Side-chain swaps in a minibinder against an Erythrobacter DUF3617 protein

The starting design is a 63-residue minibinder that lays two helices and their connecting loop against a DUF3617 domain-containing protein from an unclassified Erythrobacter.

Target sequence: MKAWLIGGALSAALVIGGIASNAQIDPGDRPMAGQYRATTTFLSIDMPGAPPEMAGMMSQMMSNSITYCLTEAEIAEGYRAITDRSTRDAQDCTYERFDYSSGKIDAVIECRVDGQNMRMEMTGTGGATSSDITMTMIGDFGMGDGSMKLRSQHERIGECG

Starting design: MSEEERELLEEIARRYILREIAEKYQEKLSKADDIISIYRVFREALKEYRRRMEEFLEELDKL

Folding the sequences together gives this model.
Amino acid sequence: MKAWLIGGALSAALVIGGIASNAQIDPGDRPMAGQYRATTTFLSIDMPGAPPEMAGMMSQMMSNSITYCLTEAEIAEGYRAITDRSTRDAQDCTYERFDYSSGKIDAVIECRVDGQNMRMEMTGTGGATSSDITMTMIGDFGMGDGSMKLRSQHERIGECG
Amino acid sequence: MSEEERELLEEIARRYILREIAEKYQEKLSKADDIISIYRVFREALKEYRRRMEEFLEELDKL
């Protein structure tokens, strides 16, 4: 008697789960979980007193990449799982705007960093396995108010290991 | 010292100081895994650049 009641309910739940999969999963709205490679490159600066040699030096300093694991828990918040990685080291950041639609990213984050305001503007594209984001950091880099543009490229390279 | 000589010395100093700063901060930057850490490293590097250039220009003015 008890086994049949449980079996019937479980069978119906399995069918409903399969039918509802497209309503609960929107693969165009989130990255896949997995292992990613993030590459950050320098694009430009606009700062008081920046000498002509500074852009070349900054490009040399940004010549690296890192790997990280993007978890199923992290992707539950959609494409913010990728843009949130920009502020993992800070506790005092808030989104002023976050817009992700049709693979296009448009976000603004305001941060308080070591007593300084820093604004980060993000534009770009993002899909299930890759993203390409131009980030403009606006604030005082120790030479007065200015800005710096970086390119952040994330690419899924496999499963987390 | 001529204006041309001064401009050349300033250019040499900028290239030298920027190269030293790039070498000093490259490892710190390679370990920065978010934009806040990148901002902090660059701010520290550029504050040191400005300090060192100010010191150089002060010494240059004594010649």

The binder's first helix follows a target helix bearing Glu53, Met54, Met57 and Met61. Its loop approaches target Ser86 to Asp89, and its second helix crosses a methionine-rich surface bordered by target Asp140 to Met143. All structures here are modelled, and every outcome rests on a prediction of the interface rather than a measured affinity. Each design makes two swaps in the incumbent, the best binder so far.

The first design combines Glu11→Asp and Gln26→Ser. Glu11 lies near the like-charged target Glu53, while Gln26 only grazes target Gln60. Computed binding is essentially unchanged, and the start remains the incumbent. Asp11 keeps a negative charge near Glu53 and Ser26 merely brushes target Met61, so the chemistry probably differs too little to matter.

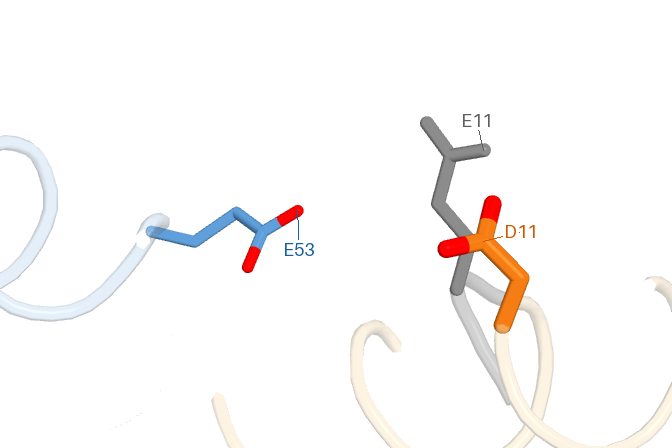
Glu11→Asp beside target Glu53, with the old side chain gray, the new one orange and the target blue. Here and below, any dashes link polar atoms that lie close in one sampled model; only those that persist from model to model count as bonds in the text.

Next come Leu18→Tyr and Ile36→Tyr. Leu18 rests against target Glu53, Met54 and Met57; Ile36 meets target Thr87, Ala90 and Val113 and shares a backbone hydrogen bond with Ser86. This is a poorer predicted binder and is set aside. Tyr18 trades Glu53 for target Pro51, while Tyr36 loses Thr87 and the backbone bond. One or both rings may be too bulky.

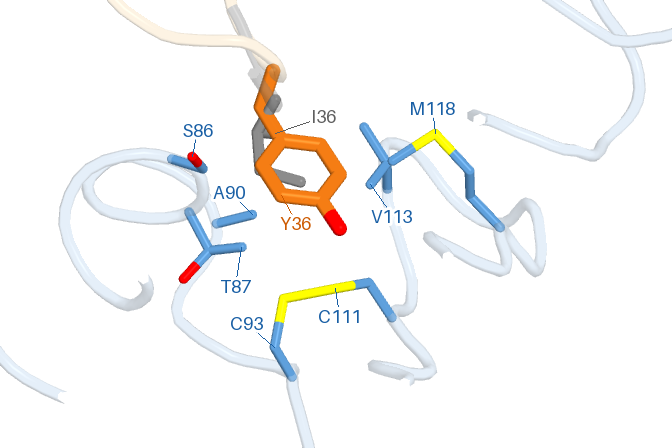
Ile36→Tyr among target Ser86, Thr87, Ala90 and Val113.

Arg40→Ile and Leu46→Val alter the second helix. Arg40 touches target Val113 and forms a salt bridge with Asp114, and Leu46 contacts target Met47, Met54 and Met143. Computed binding holds level, so neither swap is kept. Ile40 retains only Val113, while Val46 adds target Phe141 and Gly142. The salt bridge may be dispensable, or its loss offset.

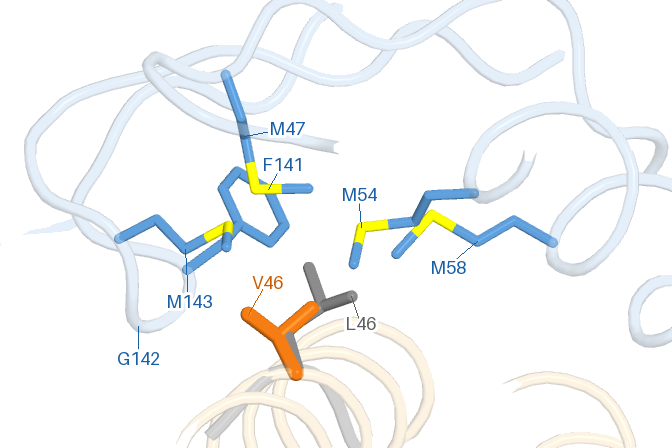
Leu46→Val among target Met47, Met54, Phe141 and Met143.

Ala22→Met replaces a small residue facing target Met57 and Met61, and Arg40→Pro replaces the partner of target Asp114. The pair is computed to be neutral, and the incumbent stands. Met22 also reaches target Met58, and Pro40 still touches target Val113. Proline usually disturbs helices but may be tolerated this near the start of one.

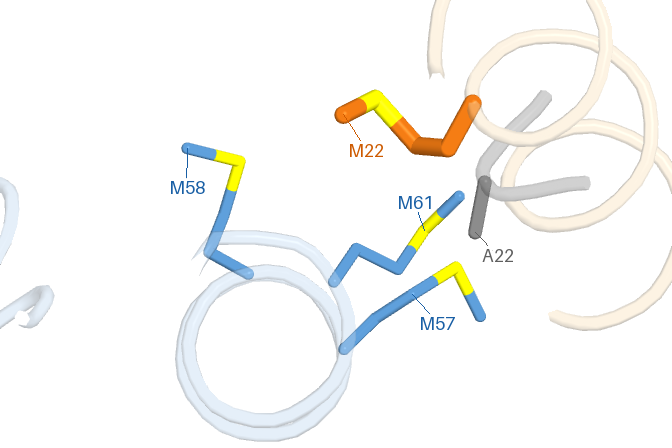
Ala22→Met beside target Met57, Met58 and Met61.

Arg40→Glu reverses the charge facing target Asp114, while Arg43→Lys changes a residue that touches target Gln116 and Phe141 and hydrogen-bonds to the Asp140 backbone. Predicted binding hardly moves, and neither swap is adopted. Glu40 finds a salt bridge with target Arg88, and Lys43 keeps only Phe141. With target charges of both signs nearby, position 40 appears adaptable.

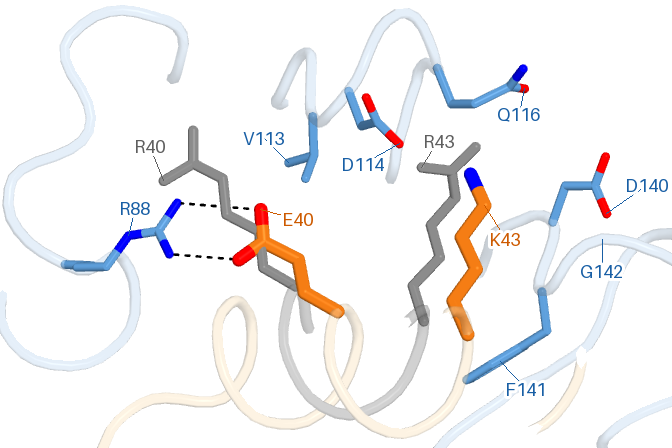
Arg40→Glu and Arg43→Lys near target Arg88, Asp114 and Phe141.

Asp33→Met and Ile35→Asn fall where the loop enters the second helix. Asp33 skims target Ile66 and Arg85; Ile35 bonds to target Ser86, backbone to backbone, and lies among Met120, Met135, Met137 and Leu150. Computed binding goes up, making this the incumbent. Met33 settles against Ile66, while Asn35 keeps Ser86 and Met135 but sheds the other nonpolar contacts. Replacing a charge beside Ile66 with a hydrophobic chain plausibly helps, although neither swap is tested alone.

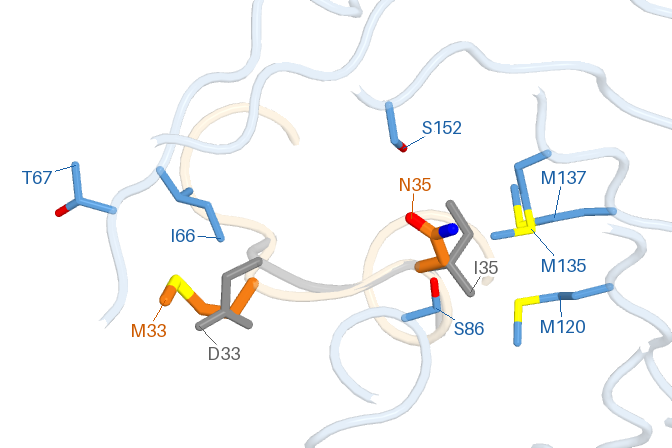
Asp33→Met and Ile35→Asn with target Ile66, Ser86 and Met135.

Tyr39→Phe and Arg43→Phe follow. Both old residues touch target Phe141 and hydrogen-bond to the Asp140 backbone, and Tyr39 also meets target Val113 and Met118. Computed binding goes down sharply, and the swaps are dropped. Phe39 lies against target Met137 and Met148 instead, and Phe43 retains only Phe141. Neither new side chain can donate a hydrogen bond, which probably leaves this target loop without an anchor.

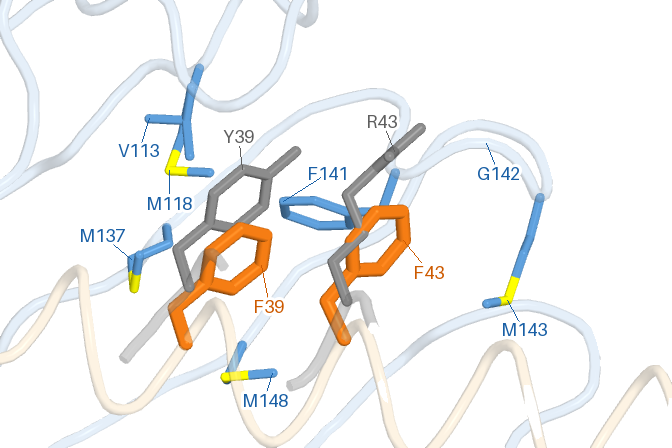
Tyr39→Phe and Arg43→Phe among target Met118, Met137, Phe141 and Met148.

Another design pairs Leu29→Met with Leu46→Ile. Leu29 contacts target Met61 and Met62, its backbone bonding to Asn64, and Leu46 sits among target Met47, Met54, Met58 and Met143. The pair is computed to be favorable and joins Met33 and Asn35 in the incumbent. Met29 preserves the old contacts, while Ile46 adds target Phe141 and Gly142. A closer nonpolar fit is plausible, but valine made those same additions in a neutral design, so they are not a full explanation.

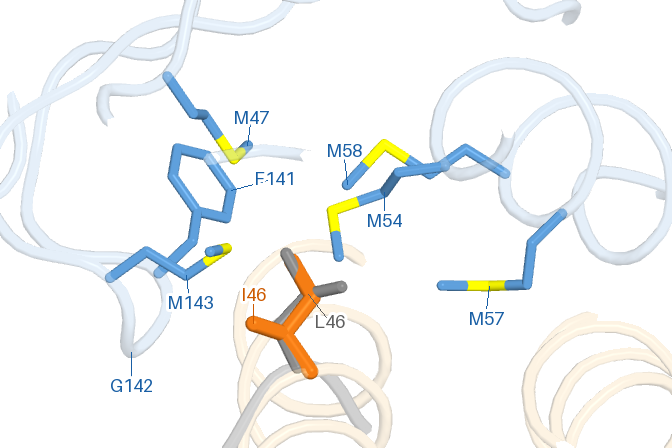
Leu46→Ile among target Met47, Met54, Met58, Phe141 and Gly142.

Asp34→Asn and Arg43→Gln each remove a charge. Asp34 hydrogen-bonds to the backbone of target Arg88 and Asp89, close to the latter's like charge, and Arg43 now forms a salt bridge with target Asp114. Computed binding stays about the same, as does the choice of incumbent. Asn34 keeps only the Arg88 bond, and Gln43 bonds to the target Asp140 backbone beside Phe141. Relief of repulsion may balance the lost contacts.

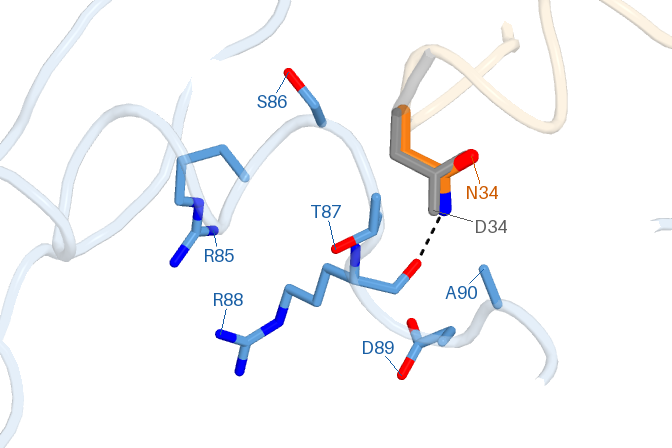
Asp34→Asn beside target Ser86, Arg88 and Asp89.

Tyr39→Asn and Tyr49→Arg exchange two rings for polar chains. Tyr39 spans target Val113, Met118, Met137 and Phe141 while bonding to Asp140, and Tyr49 covers target Pro51 and Met54. The result is a far poorer predicted binder and is discarded. It cannot be placed reliably on the target, so its contacts are unknown. Lost aromatic packing at either site could be responsible.

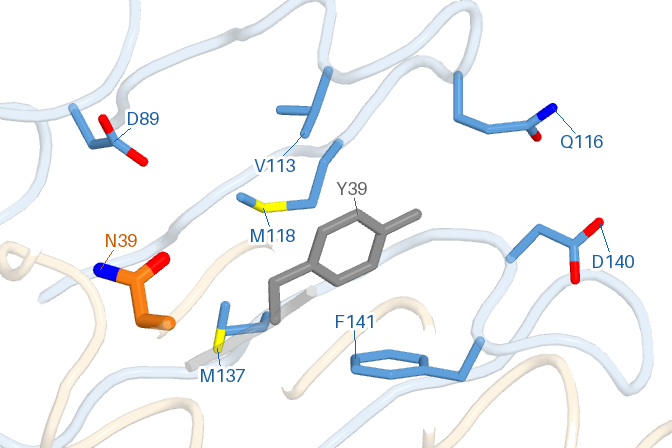
Tyr39→Asn, laid onto the incumbent's pose, near target Met118, Asp140 and Phe141.

Gln26→Lys changes a residue now resting on target Met61, and Tyr49→Phe takes the hydroxyl from the ring over target Pro51 and Met54. There is no appreciable change in computed binding, and the incumbent stays. Lys26 makes only glancing contact, while Phe49 keeps both partners, suggesting that the hydroxyl contributes little here.

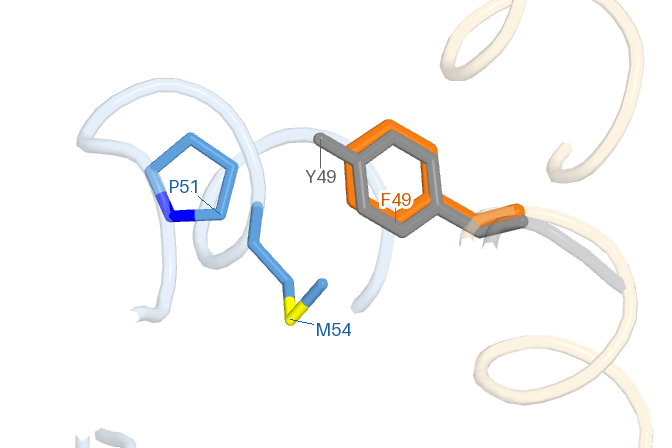
Tyr49→Phe beside target Pro51 and Met54.

Ile36→Lys comes with Arg43→Trp. Ile36 nestles against target Thr87, Cys111 and Val113, while Arg43 engages target Asp114 and Phe141. The combination is computed to be unfavorable and is not kept. Lys36 retains its neighbors and gains a salt bridge with target Asp92; Trp43 exchanges the Asp114 bridge for a bond to the target Asp140 backbone. These contacts do not explain the decline, though partly burying a charge or accommodating a large ring could be costly.

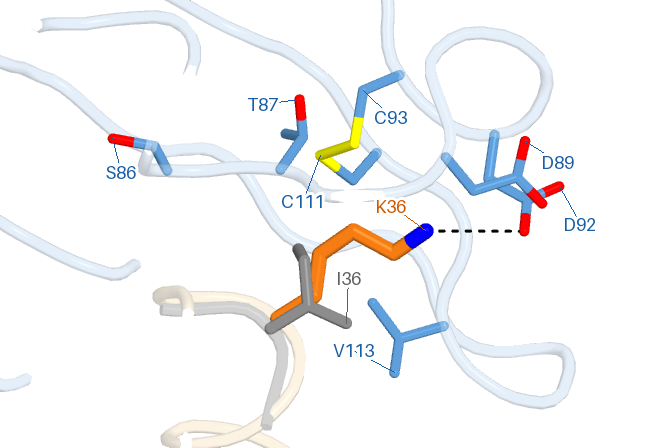
Ile36→Lys among target Thr87, Asp92, Cys111 and Val113.

Arg14→Glu and Ile46→Thr involve both helices. Arg14 touches target Pro51 and forms a salt bridge with Glu53, and Ile46 occupies the target's methionine cluster. Computed binding goes down, leaving the incumbent in place. Glu14 now faces a like charge, and Thr46 bonds to the target Phe141 backbone but loses Met47, Met54 and Met58. Repulsion and reduced hydrophobic contact may both contribute.

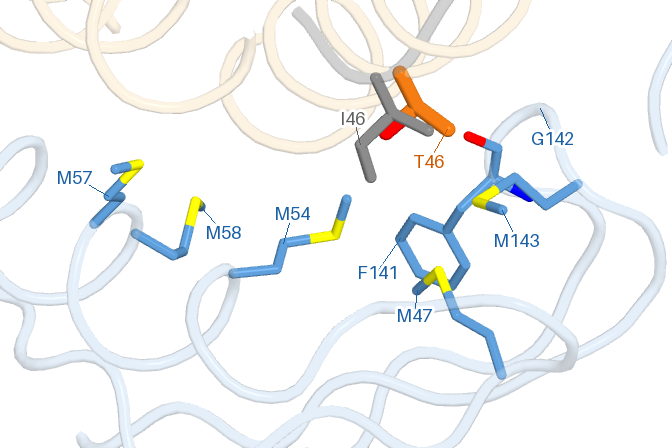
Ile46→Thr among target Met47, Met54, Met58 and Phe141.

Ala22→Ile enlarges a residue facing target Met57 and Gln60, while Tyr39→His changes the ring bonded to target Asp140. This design is a poorer predicted binder and is passed over. Ile22 adds target Met61; His39 keeps target Met118, Met137 and Phe141 but loses Val113 and the hydrogen bond. Since position 22 accepted methionine earlier, histidine's shorter reach is the likelier cause.

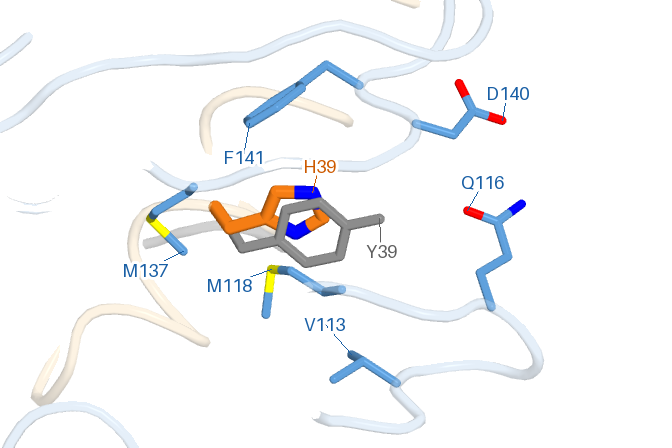
Tyr39→His among target Val113, Met118, Asp140 and Phe141.

Ser37→Asn, at a position with no consistent target partner in the incumbent, accompanies a repeat of Tyr49→Phe over target Pro51 and Met54. The swaps are computed to be neutral and are not carried forward. Asn37 hydrogen-bonds to target Asp89, and Phe49 again preserves the ring's contacts. The new bond may do little more than replace one to water.

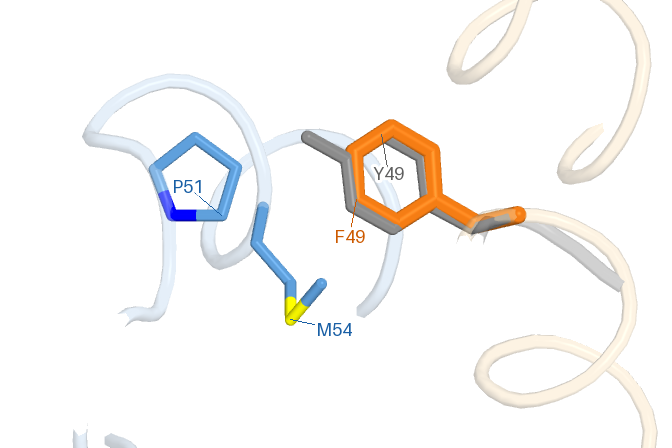
Tyr49→Phe with target Pro51 and Met54.

Leu18→Ile is paired with Asn35→Asp. Leu18 lies along target Glu53, Met54 and Met57, while Asn35 hydrogen-bonds to target Ser86 and touches Met120 and Met135. Computed binding is much as before, and the incumbent is retained. Ile18 loses Met54, and Asp35 loses Met120 but keeps both backbone and side-chain bonding to Ser86, which may be why its charge is tolerated.

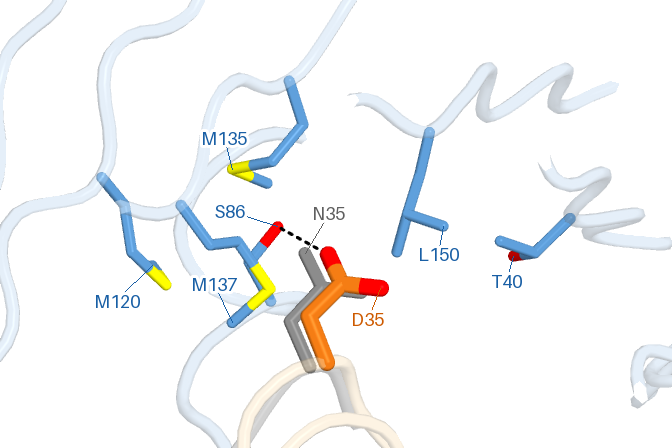
Asn35→Asp near target Ser86, Met120 and Met135.

The best design overall carries Leu29→Met, Asp33→Met, Ile35→Asn and Leu46→Ile. It is a better predicted binder than the start, with a confidently modelled interface.

Final design: MSEEERELLEEIARRYILREIAEKYQEKMSKAMDNISIYRVFREAIKEYRRRMEEFLEELDKL

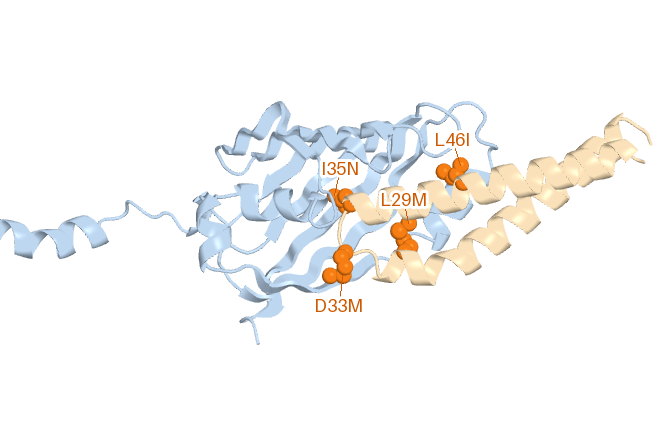
The final complex, with the target pale blue, the binder pale orange and the side chains that differ from the start as orange spheres.

The predictions favor a binder that covers this target's methionines with nonpolar side chains and hydrogen-bonds to the neighboring backbone. Binder Tyr39 appears central, offering both a ring and a hydroxyl that reaches target Asp140; every design replacing it fares worse, though each carries a second swap. Binder Phe42, never varied, lies among target Met58, Met61 and Met62. Around these, the favored binder has methionines at 29 and 33, branched hydrophobic residues at 18, 36 and 46, an aromatic ring at 49, and asparagine or aspartate at 35 to bond with target Ser86.

Binder positions 26 and 40 seem permissive, and 43 accepts arginine, lysine or glutamine. Within the limits of paired swaps, the predictions argue against aromatic residues at 18 and 43, tyrosine or lysine at 36, a polar residue at 46, and an acid in place of Arg14 opposite target Glu53.